# Designing an antibody Fv against UPF0235 protein LFW1441_00406

The target is the archaeal UPF0235 protein LFW1441_00406.

Target sequence: MRFVVRVTPNAKETAFFMRDGVFCCRLKAKPLEGKANRELEETLSEALGKKVKIVRGAKSREKTCETDANEDDLKKIFDAGVAEPGQKGQ

Starting Fv, with heavy (HC) and light (LC) chains each numbered sequentially: VH: QVQLVQSGAEVKKPGSSVKVSCKASGGSSSISRFSWVRQAPGQGLEWMGGININEDTTNYAQKFQGRVTITADESSAYMELSSLRSEDTAVYYCATNFPYIVSRFFAYWGQGTLVTVSS VL: DIQMTQSPSTLSASVGDRVTITCRASQNIRDDVAWYQQKPGKAPNLLIYKASYLETGVPSRFSGSGSGTEFTLTISSLQPDDLATYYCQQYRLPITFGQGTKVEVK

The two are predicted to dock like this:
Amino acid sequence: MRFVVRVTPNAKETAFFMRDGVFCCRLKAKPLEGKANRELEETLSEALGKKVKIVRGAKSREKTCETDANEDDLKKIFDAGVAEPGQKGQ
Amino acid sequence: QVQLVQSGAEVKKPGSSVKVSCKASGGSSSISRFSWVRQAPGQGLEWMGGININEDTTNYAQKFQGRVTITADESSAYMELSSLRSEDTAVYYCATNFPYIVSRFFAYWGQGTLVTVSS
Amino acid sequence: DIQMTQSPSTLSASVGDRVTITCRASQNIRDDVAWYQQKPGKAPNLLIYKASYLETGVPSRFSGSGSGTEFTLTISSLQPDDLATYYCQQYRLPITFGQGTKVEVK
């Protein structure tokens, strides 16, 4: 299936989360020379246990990815995370 | 697959300190978050605190504030509990979550370390 | 601090029975709940996270439900391998667990 991920590069840690129904991630890599794209593909493939490739938007903050994982698998990963470090009330 | 391996059992006298280690291995990602949970004999689970290496933050349960210190390096976490009393006799677990998930539920647990405090 | 009140403390059931364990949070925690199984002498084992997401490899007879303040773990047909103590956990800071439910065979 294909899905969109909003990417924030240059973060202190790599994390996946959901915000307002959007699949989001923070990546450690800088946004240049395909490093962030490689990190996204590698880390999300590890988290899903299935290959993930960017198929559109390689130079955009919003990337279209393709995977053999289904939507429920994606939601289990992205819903498991929290949007902000430390969680609400901390 | 992430594996957490803890240091061996310890017998301690009241008033002393103990330091338990937890080494992470396996998987293709670095482990950045560790928590410590203890269980006294016949009792429930009790969260002591945790550390996030990447953000350089620690959080402690109020009950242990001032007696527990949690530290870490790239592959290991450490929990030191000072001013030991007999009620600190427990199995101490380290635990962490799936890689890249910052929520504080625990997918992976160490084997546990029995700390016995007796005079 | 968020308190998790788990009930019952002990549950006697026969193989094949439907088993229900509840946890109540002292404030709204949405679905920030996990459930664990623990057998004697072993570390806890994650069953469910986000109130209802079944961890990989956990048998489908386990299910979780709830949001807000009330949460339920259900075993649809109890098996001998399910005899254990079960804990709920809320995962906001500071982390707290329910007191546990020991499931025993009649």

All structures and outcomes here are computed predictions that have not been tested by experiment.

## The HC loops and the LC edge

Design 1. What happens when HC Asn52, which hydrogen-bonds to target Glu13 from CDR-H2, becomes His?

Result: Predicted binding is essentially unchanged, so the starting Fv remains the working design. Histidine keeps the bond and packs against Glu13, while HC Asn54 loses its packing there, perhaps an even trade.

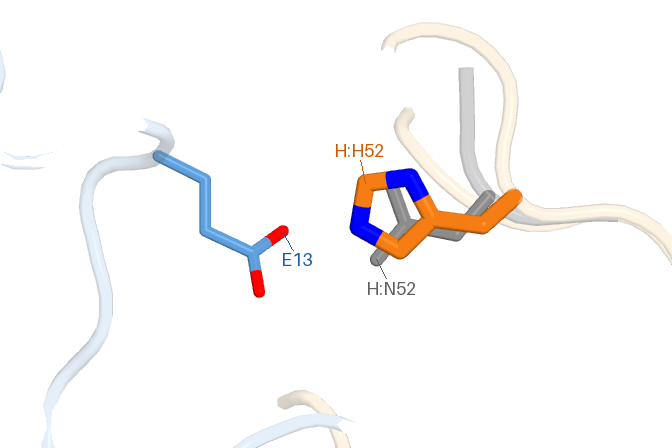
HC Asn52 to His beside target Glu13, with the old side chain gray, the new one orange and the target blue. The close-ups each come from a single predicted structure, whose polar contacts are dashed; the text follows the consensus of the predictions, so the two can differ.

Design 2. HC Glu55 sits near the like charge of target Glu13, and LC Tyr53 lies against target Lys76 and Asp79, hydrogen-bonding to the latter. How do HC Glu55 to Phe and LC Tyr53 to Ser fare together?

Result: The pair ranks far worse. The pose shifts, Phe55 meets target Lys12, Glu13 and Gly89, and Ser53 makes no lasting contact. Losing the tyrosine may loosen the hold on the target helix, but either substitution could be responsible.

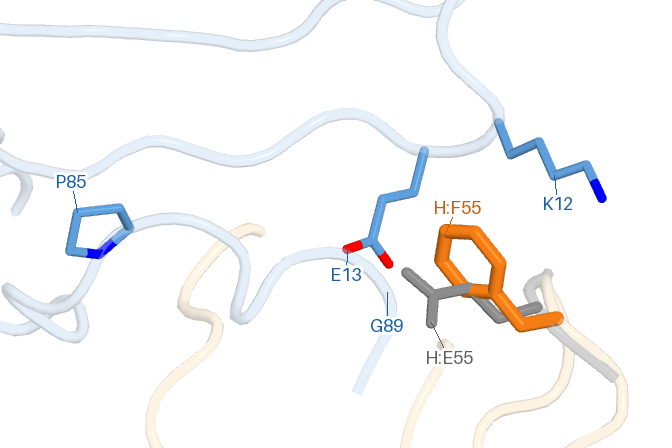
HC Glu55 to Phe, with target Lys12, Glu13, Pro85 and Gly89.

Design 3. HC Ser32 hydrogen-bonds to target Glu13, and HC Phe105 rests on target Ala80. What follows from Ser32 to His with Phe105 to Ile?

Result: Predicted binding is reduced. His32 gives up the bond and only grazes target Lys28, while Ile105 hardly reaches Ala80. Either loss may contribute.

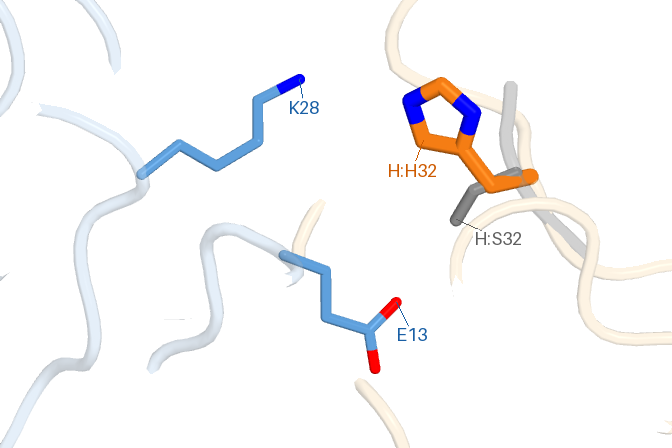
HC Ser32 to His, with target Glu13 and Lys28.

## CDR-H3 and the neighboring loops

Design 4. HC Tyr100 packs against target Thr14, Phe16, Thr43 and Glu46, pairs its backbone with that of Phe16, and hydrogen-bonds to Glu46. What does Tyr100 to Asp do?

Result: It ranks far lower, and the complex can no longer be placed reliably. Aspartate removes the broad ring and would put negative charge near Glu46, both plausible causes.

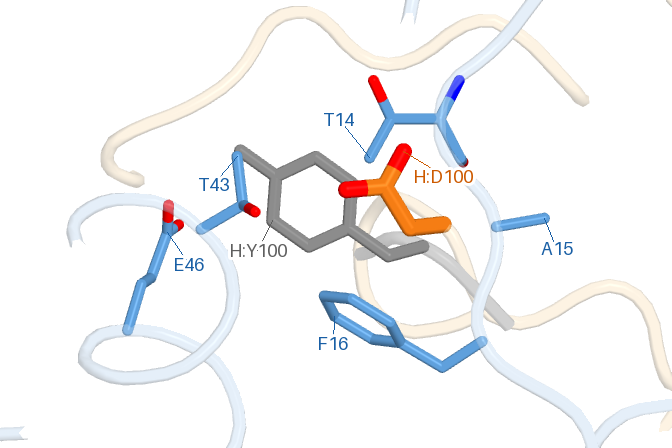
HC Tyr100 to Asp, laid onto the earlier pose, with target Thr14, Phe16, Thr43 and Glu46.

Design 5. HC Ser103 hydrogen-bonds to the backbone of target Ala80. How does Ser103 to Lys compare?

Result: It is expected to reduce affinity sharply. Lysine instead packs against target Val82 and bonds to its backbone, and HC Ile101 gains contact with target Gly81. A short side chain probably fits the end of this helix better.

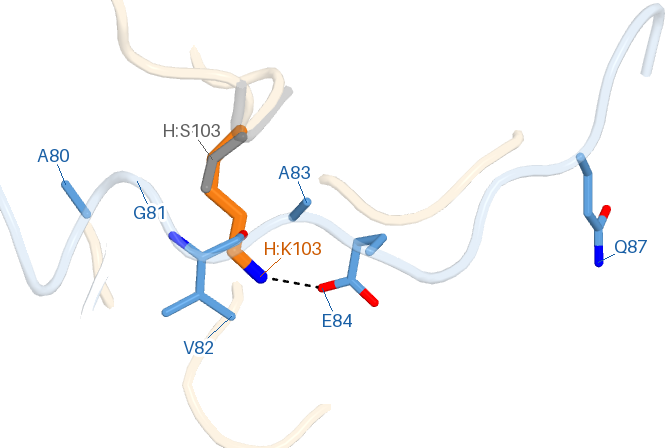
HC Ser103 to Lys, with target Ala80, Gly81 and Val82.

Design 6. HC Pro99 only brushes target Glu46. What is the effect of Pro99 to Ala?

Result: The design ranks far worse, with no dependable binding orientation. So faint a contact cannot explain this. Proline restricts the backbone and may hold neighboring Tyr100 in place.

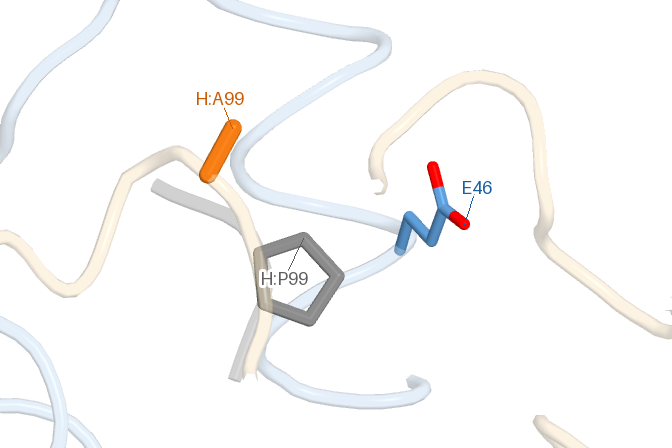
HC Pro99 to Ala, with target Glu46.

Design 7. In CDR-H1, HC Ser29 hydrogen-bonds to target Glu46 through backbone and side chain. What comes of Ser29 to Gly?

Result: The ranking hardly moves, and the starting Fv is still the working design. Gly29 has no stable contact, and LC Tyr53 loses its packing on target Lys76. The serine's bonds may be worth little more than bonds to water.

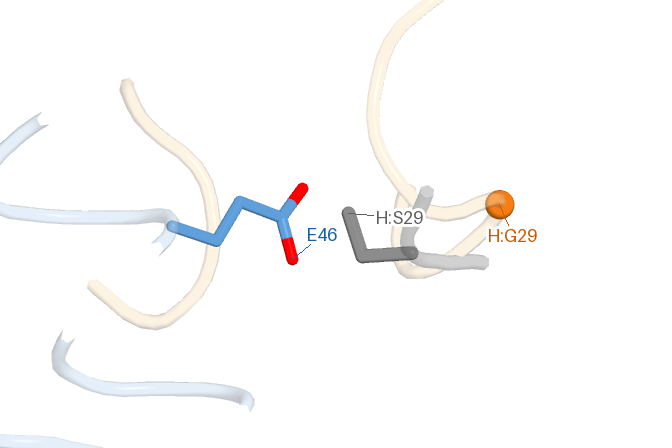
HC Ser29 to Gly, with target Glu46.

Design 8. HC Phe98 has no lasting target contact, and HC Val102 lightly touches target Glu13, Ala15, Arg26 and Val82. How do Phe98 to Lys and Val102 to Ser fare?

Result: Predicted binding is improved, and both substitutions enter the working design. Lys98 grazes target Ile77, and Ser102 grazes Glu13 and Val82, which explains little. Polar residues may suit these loosely packed positions, though neither can be credited alone.

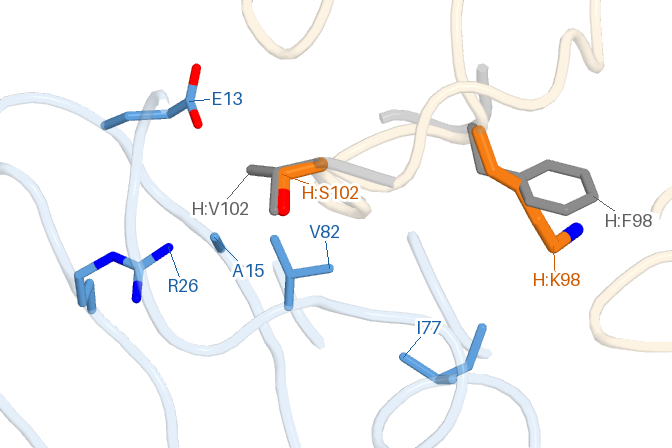
HC Phe98 to Lys and Val102 to Ser, with target Glu13, Ala15, Arg26, Ile77 and Val82.

Design 9. LC Arg30, in CDR-L1, has no consistent partner on the target. What does Arg30 to Asn do?

Result: It ranks about the same and is not kept. Asparagine finds no partner either, suggesting that the position contributes little.

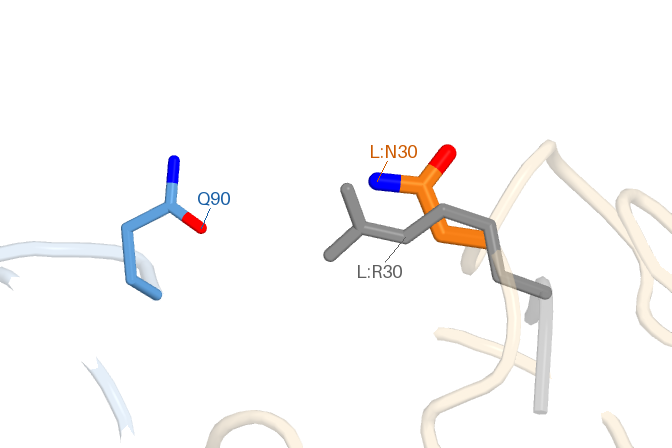
LC Arg30 to Asn, with target Gln90.

Design 10. HC Tyr100 still sits among target Thr14, Phe16, Thr43 and Glu46, while LC Lys50 lies against target Asp79 and bonds to its backbone. What happens with HC Tyr100 to His plus LC Lys50 to Asp?

Result: The pair is predicted to diminish binding greatly, and no trustworthy pose emerges. Histidine lacks tyrosine's reach, and Asp50 would face another acid. Either or both could be the cause.

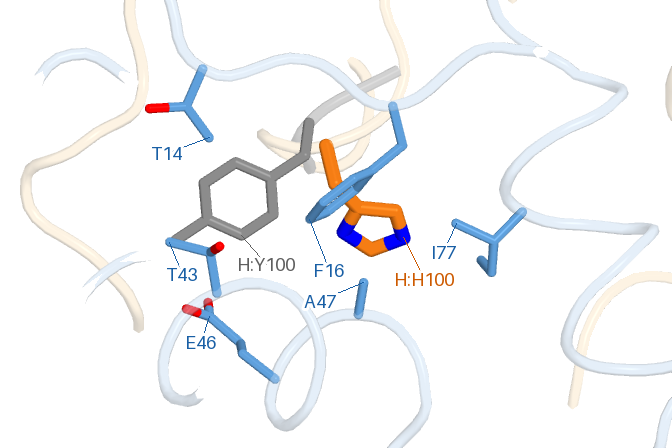
HC Tyr100 to His, laid onto the earlier pose, with target Thr14, Phe16, Thr43 and Glu46.

Design 11. In CDR-L3, LC Arg92 leans on target Gly89 and Gln90. How does Arg92 to Thr rank?

Result: It ranks roughly level, so arginine stays. Threonine only skims Gln90, and LC Lys50 loses its bond to the target Asp79 backbone. The target's tail may be too mobile for packing there to matter much.

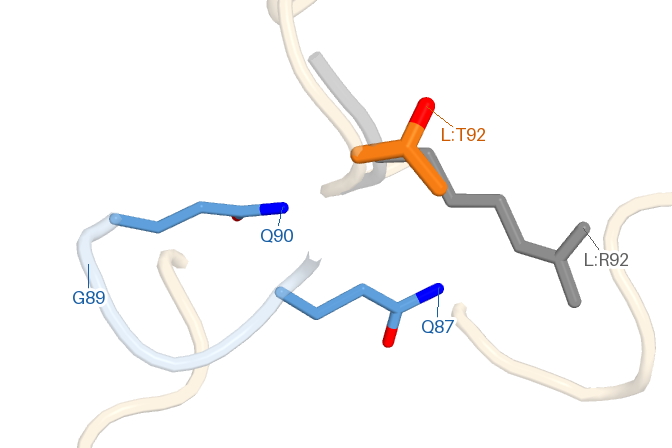
LC Arg92 to Thr, with target Gln87, Gly89 and Gln90.

## CDR-H1 and CDR-H2

Design 12. HC Ser30 makes glancing contact with target Glu46. What follows from Ser30 to Gly?

Result: The design ranks higher and becomes the working design. Gly30 has no persistent contact, and LC Asp31 now approaches the like charge of target Asp79, so contacts do not explain the gain. Glycine may let CDR-H1 adopt a more favorable shape.

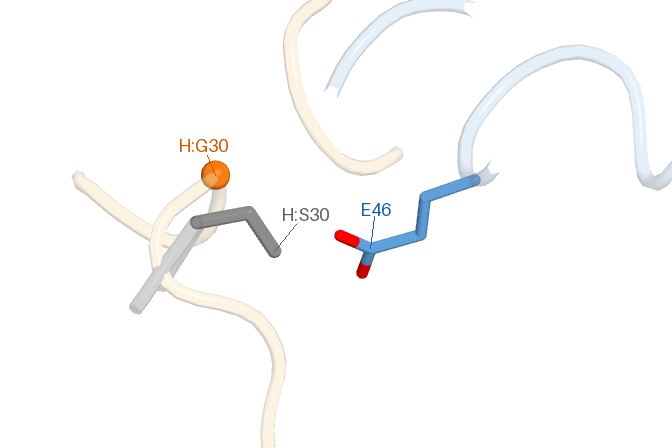
HC Ser30 to Gly, with target Glu46.

Design 13. In the working design, HC Asn52 now scarcely touches target Glu13. What does Asn52 to His do in this setting?

Result: It is expected to enhance affinity and is carried forward. His52 hydrogen-bonds to Glu13 and packs against it, and HC Ser32 adds packing there. HC Arg33 trades its Glu13 salt bridge for a bond to the target Pro85 backbone, and HC Asn54 moves from Glu13 to bond with the target Lys12 backbone. HC Ser28 loses a bond to target Glu46. The same substitution is neutral in design 1, perhaps because there it replaces an existing bond, whereas here it supplies a missing one.

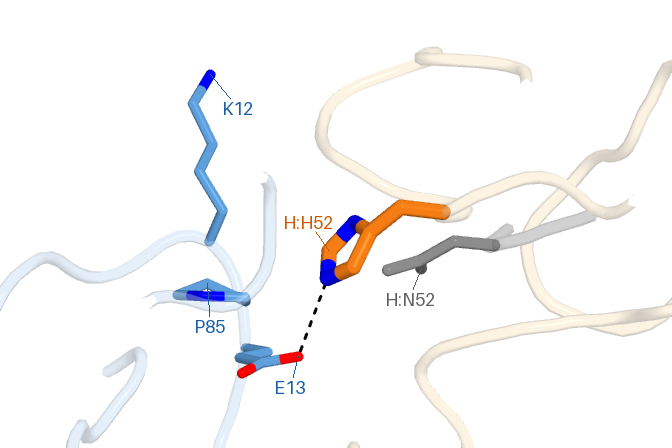
HC Asn52 to His, with target Lys12, Glu13 and Pro85.

## CDR-H3 and CDR-L2

Design 14. HC Tyr100 retains its packing and its bonds to target Phe16 and Glu46. How does Tyr100 to Ile fare?

Result: Predicted binding is greatly reduced. Isoleucine contacts target Phe16, Thr43 and Ile77 but makes neither bond, and HC Arg33, HC Ser102 and LC Tyr49 also lose hydrogen bonds. Hydrophobic packing alone seems unable to replace a long ring with a polar tip.

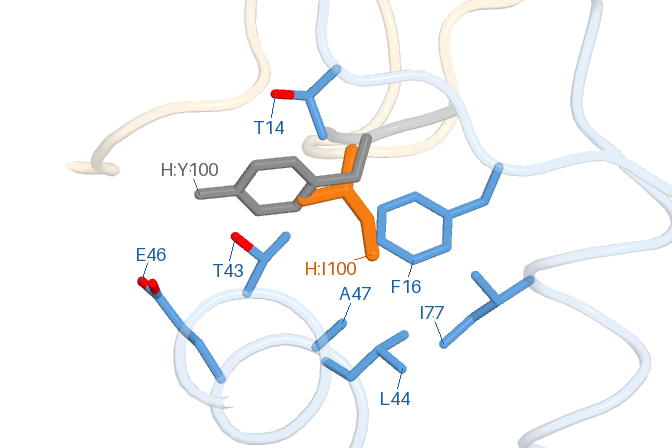
HC Tyr100 to Ile, with target Thr14, Phe16, Thr43, Glu46 and Ile77.

Design 15. HC Phe105 now only brushes target Ala80. What is the effect of Phe105 to Met?

Result: It ranks much lower. Methionine brushes Ala80 too, but HC Ser32 and His52 lose their packing on target Glu13, and HC Arg33 its bond to target Pro85. The ring may brace the binder's own loops, which would also fit design 3.

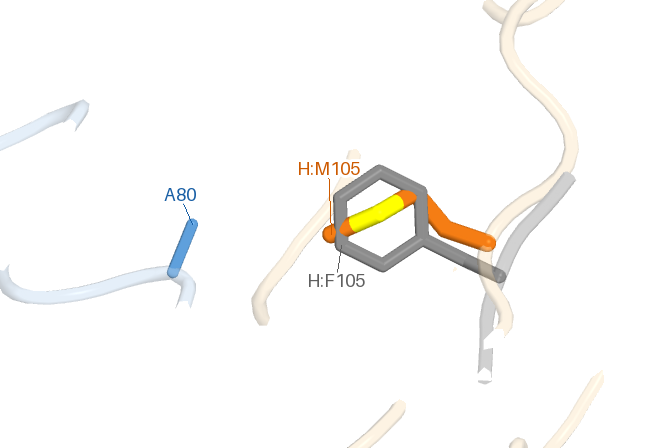
HC Phe105 to Met, with target Ala80.

Design 16. HC Ser102 now hydrogen-bonds to target Glu13 and Arg26, and LC Lys50 rests on target Asp79. What comes of HC Ser102 to Phe with LC Lys50 to Ile?

Result: Together they rank far worse. Phe102 packs against target Glu13, Ala15 and Val82 without serine's bonds, and Ile50 against target Asp79 and Ala80. HC Ser32, Arg33 and His52 lose the same contacts as in design 15. Nonpolar groups may suit these charged surroundings poorly, but the two effects are not separated here.

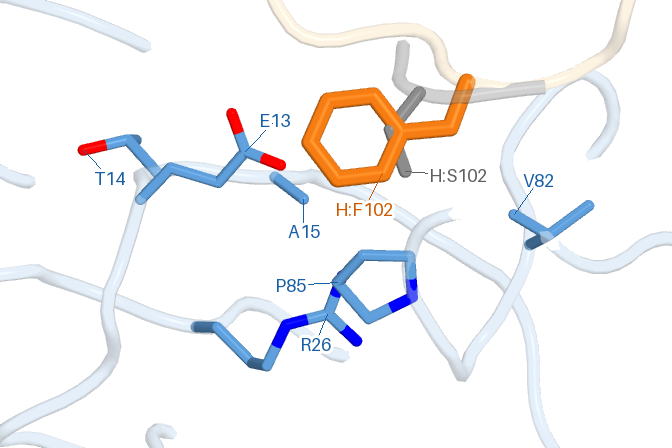
HC Ser102 to Phe, with target Glu13, Ala15, Arg26 and Val82.

Design 17. With LC Lys50 resting on target Asp79, what does Lys50 to Ile do alone?

Result: It is predicted to diminish binding severely. Ile50 contacts target Asp79 and Ala80, and nearby aromatic residues gain packing on that helix, but HC Ser32, His52 and Asn54 lose contacts with target Glu13 and Lys12. Lysine's charge probably offsets the acidity of target Asp79 and LC Asp31. This substitution could account for design 16, leaving the effect of HC Phe102 uncertain.

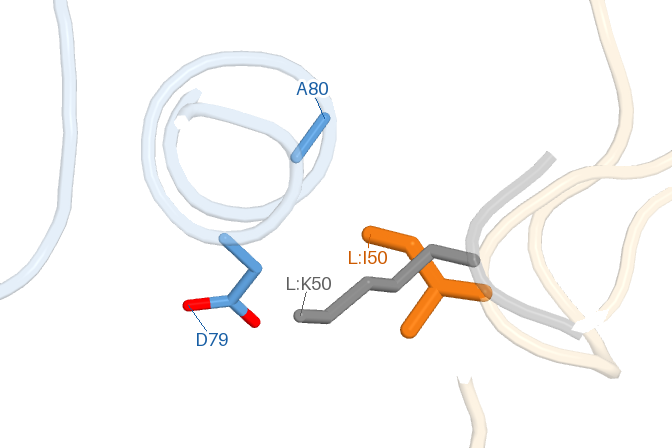
LC Lys50 to Ile, with target Asp79 and Ala80.

## The whole interface

The best overall is design 13, which carries HC Ser30 to Gly, Asn52 to His, Phe98 to Lys and Val102 to Ser. It ranks far better than the start, and its interface is predicted with confidence.

Final sequence: VH: QVQLVQSGAEVKKPGSSVKVSCKASGGSSGISRFSWVRQAPGQGLEWMGGIHINEDTTNYAQKFQGRVTITADESSAYMELSSLRSEDTAVYYCATNKPYISSRFFAYWGQGTLVTVSS VL: DIQMTQSPSTLSASVGDRVTITCRASQNIRDDVAWYQQKPGKAPNLLIYKASYLETGVPSRFSGSGSGTEFTLTISSLQPDDLATYYCQQYRLPITFGQGTKVEVK

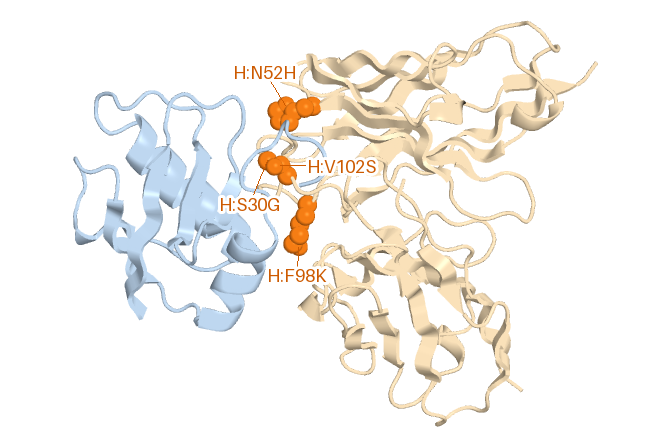
The final complex, with the target pale blue, the binder pale orange and the side chains that differ from the start as orange spheres.

The predictions favor an interface built around tyrosine at HC 100, spanning target Thr14, Phe16, Thr43 and Glu46. Around it they favor hydrophobic HC Ile101 against target Ile77 and Ala80, small HC Ser103 bonding to the Ala80 backbone, and HC Pro99 and Phe105, probably as structural supports. HC Lys98 and Ser102 are favored as a pair, and glycine suits HC 30.

On one flank, target Glu13 is best met by hydrogen-bonding side chains at HC 32, 52 and 102. On the other, the helix bearing target Lys76 and Asp79 is best met by positive LC Lys50 alongside LC Tyr49 and Tyr53.

The predictions argue against shrinking HC Tyr100, putting a long charged residue at HC 103, removing the charge at LC 50, or replacing HC Pro99 or Phe105 just because they make little contact with the target.